# Stepwise mutation of a minibinder against a bacterial cupin protein

The starting design is an 88-residue helical minibinder modelled against a bacterial cupin domain-containing protein.

Target sequence: MADSLKQEVKIERLIETSNAWDGSSLPAYPQTQPVITINKYTFPPHSVTNLHLHKIINCGVILRGTLTVVSEDGTSKSFHAGDPIVETVGTIHHGENRGDEDVVVLMFYAGDGITPLSFPADNQSK

Starting binder sequence: DESEEKYEERIEELDELYEEMIDVIFEYLDEDDPKSKEMERKLRKIYEKKLKKIKKNPNMKKKDFERLINEFKKEYREILRKYIEENI

Here is the predicted structure of the unmutated complex.
């Protein structure tokens, strides 16, 4: 953590890791020209996403509410407003808003310009 | 300007990129899905146009080739967006 400037910029390191939230190792960054995508997701109360996986590194921050992420093996973790999230890569999972308010999440994707941001679990054969 | 060796490398690079894009489409959607067939048809048409441009300009400048490749990647991403909804 860098020292705070006495009158200007304050720095807080929210996360520094080579592992996703479930402890799994992240893959390498793309070795080709990257294509960055930033999506803002709003999860209405009690909503659940489809089962999916990512093949690219993606991470973000919870802007509002509490997001619960559940991996295929039942491992889960909840993320509150202000928390960083480093998503699992290669593991089927889904997201849930178990609460009564919207969950808002800002997600960054370190893409290669060719691989889709996510893959539905029922389309992973081939 | 570039040699005949660069021309052949450029044809190979384009072909490898096209094959990778096709592999991703079929990984995402079943090969027999009408949606994946239409994506493949559109992508093949674009690939053939790019290939023709390289063949018509065997001494293409490096920056012009890079622009052609970047344009191809952008057109591919538009196909992905149009035919594939992103869900979390």

Binder helices 1 and 3 lie against the target loop around I114 and P116, and binder E27 forms a salt bridge with target K55. The binder's C-terminal tail ends with I88 among target Y41, F43, T49 and H52.

All structures and binding effects described here are computed, not measured. Each step mutates the current lead, the best binder so far.

## Step 1. E20->P and Y28->L

In helix 1, E20 rests on target I114 near the like-charged D112, and Y28 lies against target F119 and P120. With E20->P and Y28->L, the binder is predicted to bind about as tightly as the current lead, which is kept. P20 only grazes target I114, while L28 finds alternative nonpolar contact on target P116 and F119.

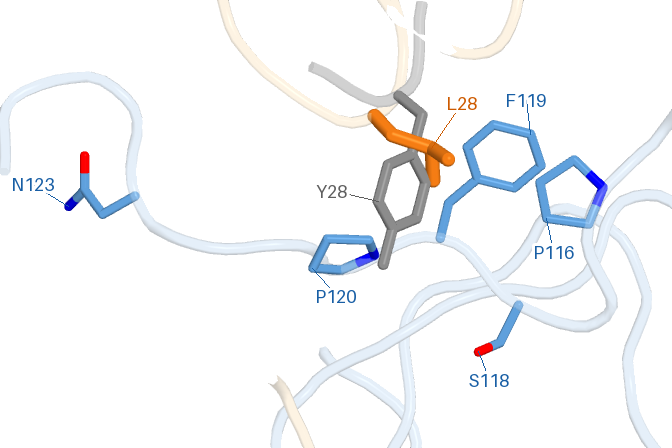
Y28->L near target P116, F119 and P120, with the old side chain gray, the new one orange and target residues blue. Throughout, dashed lines are the polar contacts of just the one model drawn; the text follows the consensus of the predictions, so the two can differ.

## Step 2. Y76->H and E86->D

Y76, in helix 3, contacts target I114 and hydrogen-bonds to its backbone; E86, in the tail, touches target L117. Carrying Y76->H and E86->D, the binder is essentially unchanged in modelled binding, and neither mutation is retained. Histidine reproduces both tyrosine interactions, while the shorter D86 makes no stable contact.

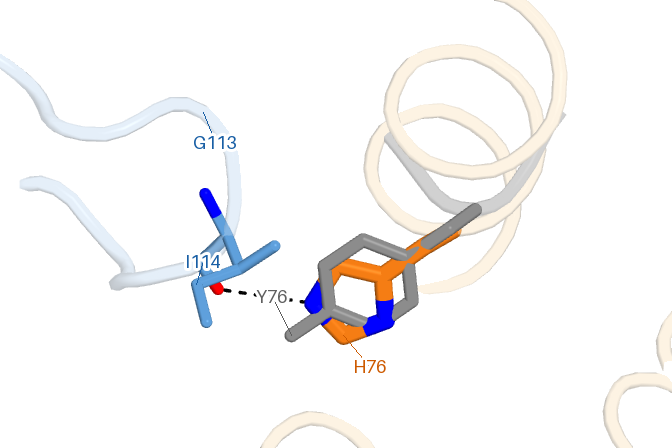
Y76->H beside target G113 and I114.

## Step 3. Y76->W

Y76->W enlarges the same ring on target I114. The variant's affinity is estimated to be higher than that of the current lead, which it replaces. W76 keeps the backbone hydrogen bond, and binder K73 now also contacts target I114. The broader indole probably covers this hydrophobic side chain more fully while still supplying a donor.

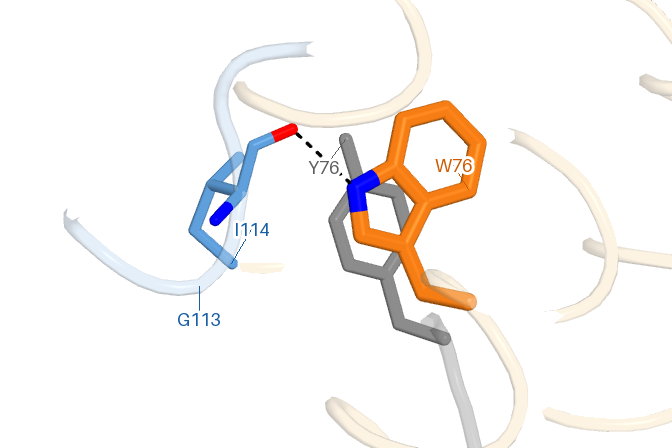
Y76->W beside target G113 and I114.

## Step 4. Y28->W and D30->E

Y28 lies on target F119 and P120, and D30, just past helix 1, forms a salt bridge with target K126. With Y28->W and D30->E, binding probably persists unchanged, so the lead stays. W28 adds contact with target N123 and a hydrogen bond to the P120 backbone, but E30 loses the salt bridge. These effects may cancel.

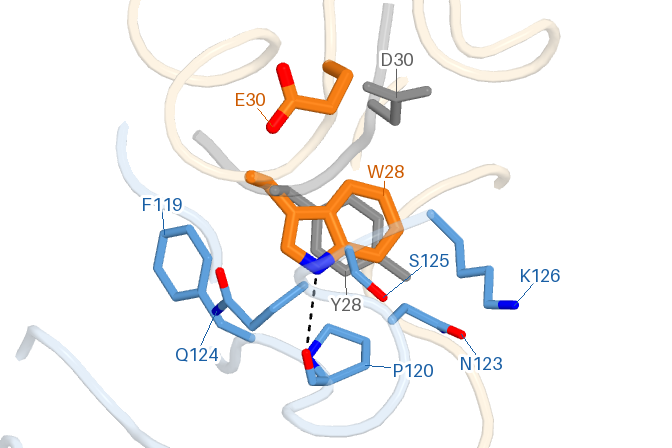
Y28->W and D30->E near target F119, P120, N123 and K126.

## Step 5. L17->W and I88->L

L17, in helix 1, packs against target I114, while the terminal I88 only brushes target T49, N50 and S118 in this lead. Predicted affinity after L17->W and I88->L stands far below that of the current lead, and both are discarded. The variant cannot be placed reliably on the target. Tryptophan may crowd the region around target I114, but the two mutations cannot be separated.

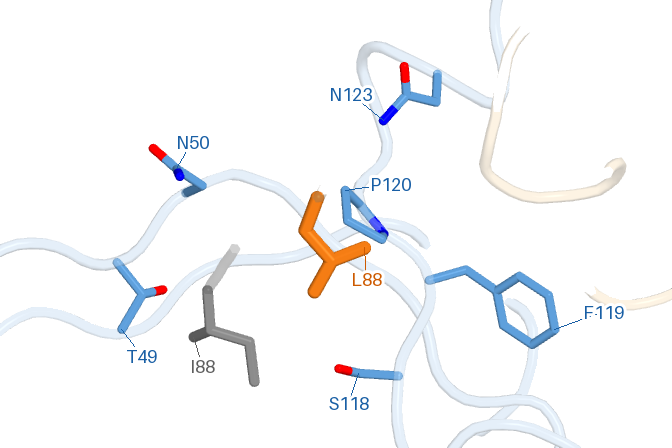
I88->L, laid onto the earlier design's pose, near target T49, N50 and S118.

## Step 6. E86->D

E86 has no persistent target contact in the current lead. With E86->D alone, the binder is predicted to be about as tight as the lead and is not adopted. D86 is likewise unengaged, so shortening the acid probably matters little in this pose.

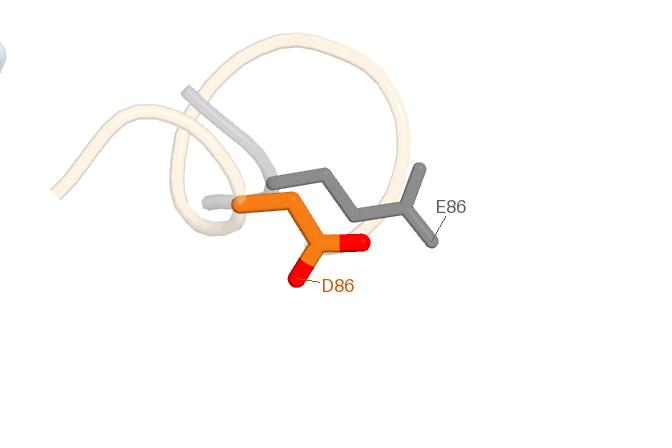
E86->D, with no target residue close enough to be drawn.

## Step 7. L17->E and E27->Q

L17 sits against target I114, and E27, further along helix 1, pairs with target K55. Carrying L17->E and E27->Q, the binder is severely impaired in predicted binding and is set aside. No dependable binding mode emerges. Either putting a charge beside a hydrophobic residue or neutralizing the salt bridge could be responsible.

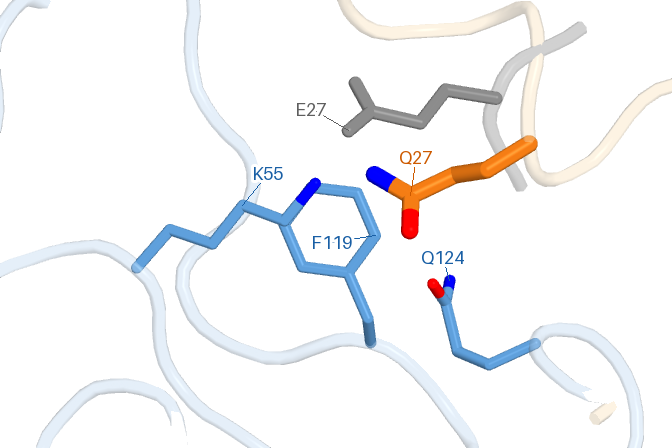
E27->Q, laid onto the earlier design's pose, near target K55 and F119.

## Step 8. E85->M

E85, in the tail, contacts target L117. The E85->M variant's affinity is estimated to be close to that of the current lead, which remains in place. The binder shifts: M85 only skims target S118, while binder E86 takes over target L117 and hydrogen-bonds to target N39. The tail seems to exchange one set of contacts for another.

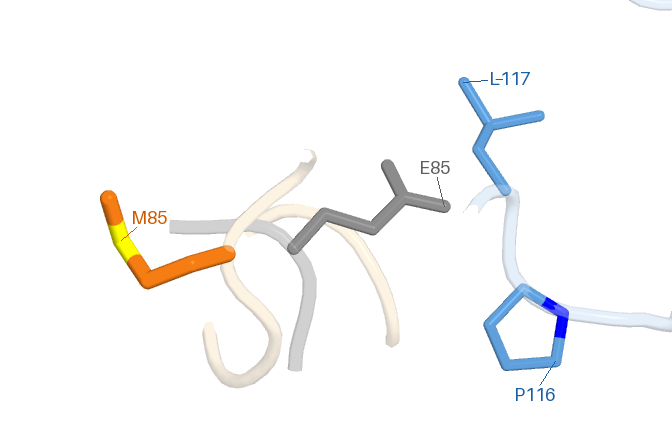
E85->M near target P116 and L117.

## Step 9. Y28->L and N87->Y

Y28 rests on target F119 and P120, and N87, in the tail, makes a backbone hydrogen bond with target N50. With Y28->L and N87->Y, binding probably improves, and this variant becomes the lead.

The pose shifts, with L28 on target P116 and F119. Y87 packs against target T49, N50 and H52, hydrogen-bonds to N50, and makes backbone hydrogen bonds with target Y109 and S118. Binder E86 engages target N39 and L117, and binder I88 reaches target Y41. A better-seated tail is a plausible cause, although neither mutation is tested alone.

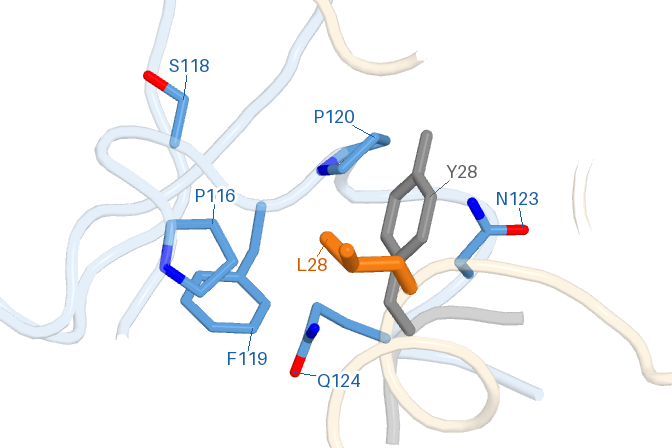
Y28->L near target P116, F119 and P120.

## Step 10. K73->R and R77->L

In helix 3, K73 contacts target I114, while R77 lies on target V35 and G113 and hydrogen-bonds to the G113 backbone. Computed affinity after K73->R and R77->L falls below that of the current lead, so both are dropped. R73 leaves target I114 to bond with the backbone of target Q33 and D112. L77 preserves the packing, but its side chain cannot hydrogen-bond. Either loss may loosen the hold on this loop.

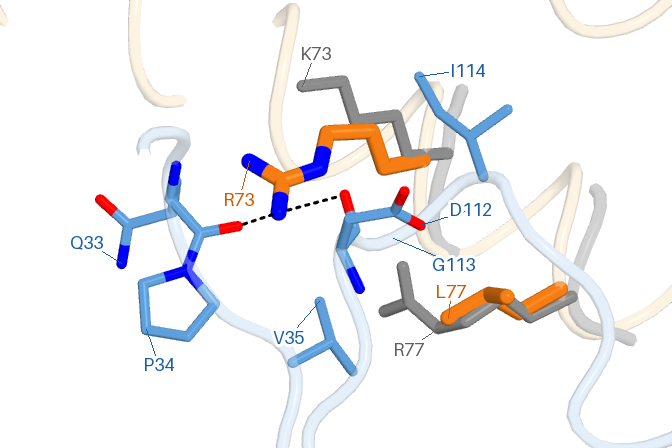
K73->R and R77->L near target Q33, V35, D112, G113 and I114.

## Step 11. Y87->R

Y87 lies against target T49, N50 and H52 amid several hydrogen bonds. With Y87->R, the binder is predicted to be looser than the current lead and is not kept. The pose moves, leaving R87 only a backbone hydrogen bond with target N50. Binder E86 loses its contacts, and binder I88 leaves target F43. The aromatic ring thus appears to position the whole tail.

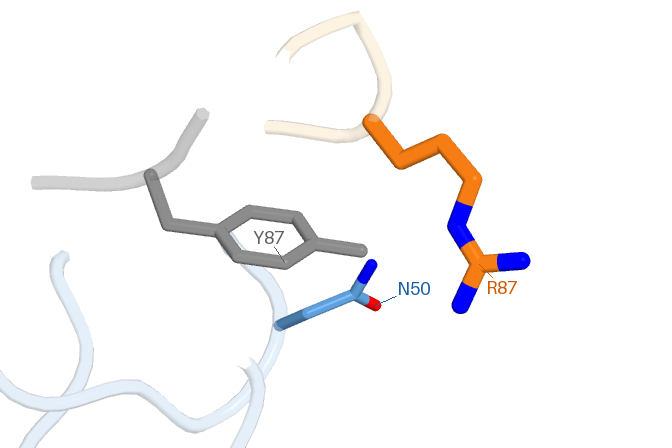
Y87->R near target N50, with the old binder laid onto the new pose.

## Step 12. E20->K and L29->R

E20 touches target I114, and L29, just beyond helix 1, barely reaches target N123. Carrying E20->K and L29->R, the binder is about unchanged in expected binding, and the lead stands. Both new side chains make only glancing contact, suggesting that these positions are peripheral enough to tolerate positive charge.

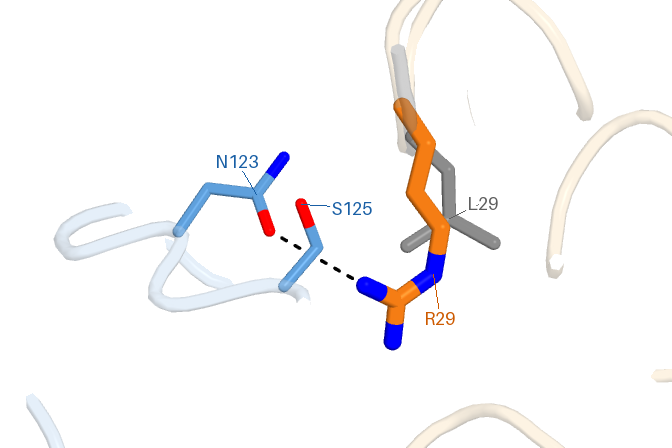
L29->R near target N123 and S125.

## Step 13. L80->I

L80, in helix 3, packs against target P116. The L80->I variant's affinity is estimated to be similar to the current lead's, so leucine stays. I80 makes the same contact, and either aliphatic shape seems to suit the proline ring.

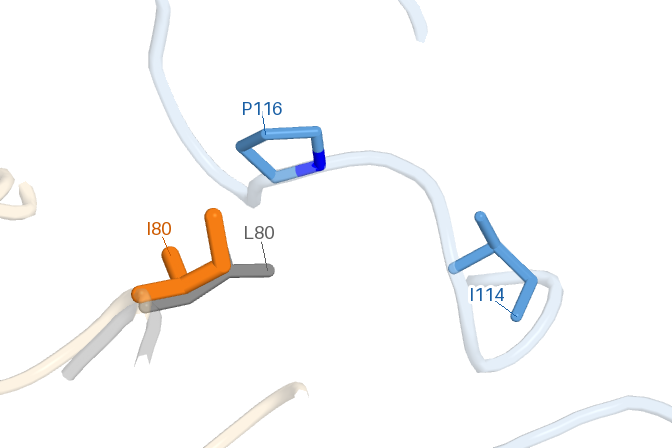
L80->I beside target I114 and P116.

## Step 14. E27->Y and E86->D

E27 pairs with target K55 and touches target F119, while E86 now hydrogen-bonds to target N39 and contacts target L117. With E27->Y and E86->D, binding probably deteriorates, and neither is carried forward. Y27 keeps the F119 contact without the salt bridge, and D86 disengages. Unlike in step 6, E86 has contacts to lose, so either mutation could contribute.

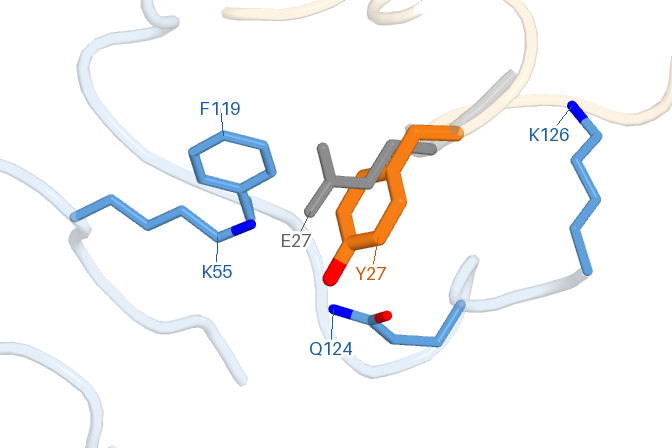
E27->Y near target K55 and F119.

## Step 15. M21->K and E85->I

M21, in helix 1, packs against target I114, and E85 scarcely touches target S118. Predicted affinity after M21->K and E85->I stands far below that of the current lead, and the variant is rejected. I85 gains a backbone hydrogen bond with target S118, but K21 nearly loses target I114. Binder K73 also leaves it, and binder R77 loses its bond to target G113. A charge disrupting this hydrophobic cluster is a likely, though unisolated, cause.

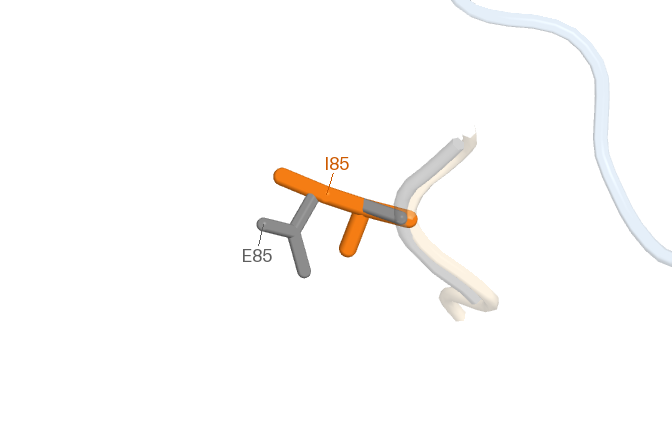
E85->I, with no target residue close enough to be drawn.

## Step 16. L29->Y and I88->L

L29 grazes target N123. I88 now occupies a pocket of target Y41, F43, L67, V105 and M107, with backbone hydrogen bonds to target H52 and H93. With L29->Y and I88->L, the binder is predicted to be tighter than the current lead and succeeds it.

Y29 remains marginal, and L88 keeps the pocket contacts except L67, and the bond to H52 but not H93. Binder E86 and Y87 exchange their bonds to target N39 and N50 for backbone bonds with target Y41 and H52. Leucine may seat the tail better, although the contacts do not clearly explain the gain.

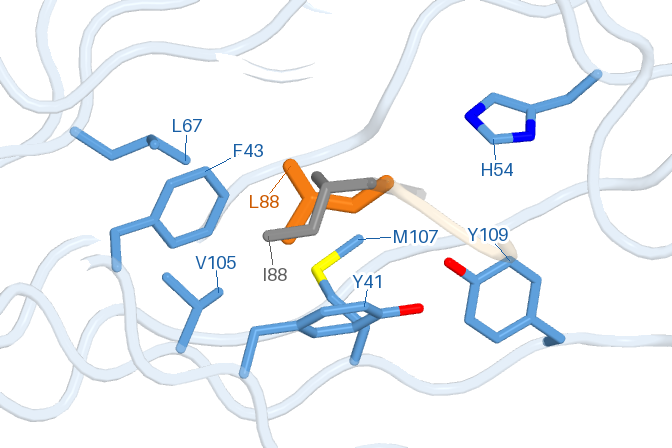
I88->L among target Y41, F43, L67, V105 and M107.

## Step 17. L17->I and E20->Q

L17 and E20 both contact target I114. Carrying L17->I and E20->Q, the binder is improved in predicted binding and becomes the lead. Both new residues keep that contact, and binder I84 gains target P116 as binder L28 leaves it. Isoleucine may fit better, or glutamine may ease repulsion from target D112, although charge reversal at position 20 brings no evident benefit in step 12.

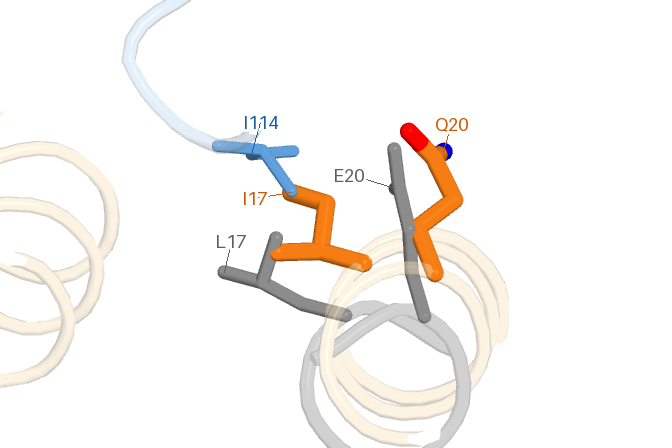
L17->I and E20->Q beside target I114.

## Step 18. R77->N

R77 contacts target G113 and hydrogen-bonds to its backbone. The R77->N variant's affinity is estimated to be near that of the current lead, and arginine is retained. N77 preserves the hydrogen bond, while binder K73 picks up target G113 and the D112 backbone. The bond may matter more here than the charge.

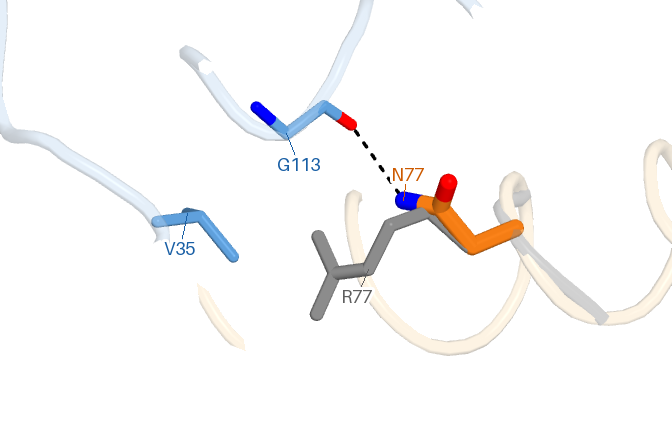
R77->N near target V35 and G113.

## Step 19. R77->K and E86->A

R77 bonds to target G113, while E86 contacts target L117 and makes a backbone hydrogen bond with target Y41. With R77->K and E86->A, binding probably deteriorates sharply, so the lead is kept. K77 touches target G113 without the hydrogen bond, A86 disengages, and binder Y87 loses its bond to target H52. Weakening both the helix and tail contacts may account for the large drop.

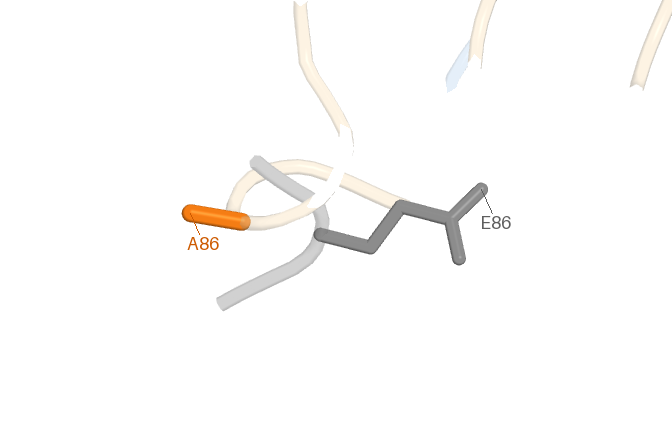
E86->A, with the old binder laid onto the new pose and no target residue close enough to be drawn.

## Final design and what the target prefers

The best design is the lead from step 17, carrying L17->I, E20->Q, Y28->L, L29->Y, Y76->W, N87->Y and I88->L. It is predicted to bind far better than the start, with a confidently modelled interface.

Final binder sequence: DESEEKYEERIEELDEIYEQMIDVIFELYDEDDPKSKEMERKLRKIYEKKLKKIKKNPNMKKKDFERLINEFKKEWREILRKYIEEYL

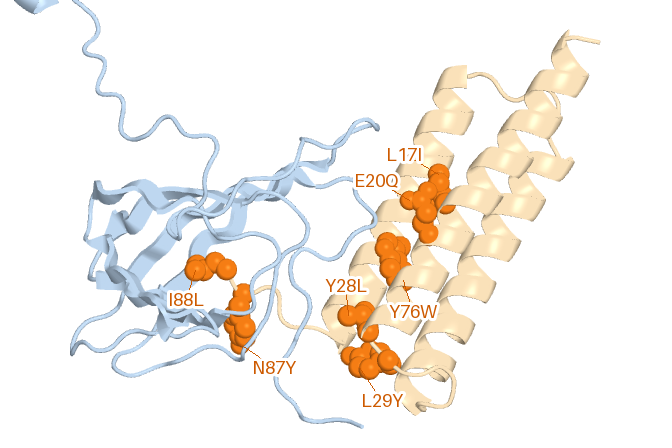
The final complex, with the target pale blue, the binder pale orange and side chains that differ from the start as orange spheres.

The predictions favor a nonpolar enclosure around target I114 and P116: medium-sized hydrophobic side chains at binder positions 17, 21, 24 and 80, and tryptophan at 76 to combine packing with a hydrogen bond. Alongside, they favor arginine or asparagine at 77 to bond with target G113, and glutamate at 27 opposite target K55. In the tail, they favor glutamate at 86 against target L117, tyrosine at 87 by target T49 and H52, and leucine at 88 in the pocket lined by target Y41, F43, V105 and M107. Binder positions 20, 28 and 29 appear more permissive.

The predictions argue against arginine at 87. Less certainly, because these mutations come in pairs, they disfavor charge at 17 or 21, great bulk at 17, loss of the acid at 27 or the hydrogen bond at 77, and a shortened side chain at 86 once the tail is seated.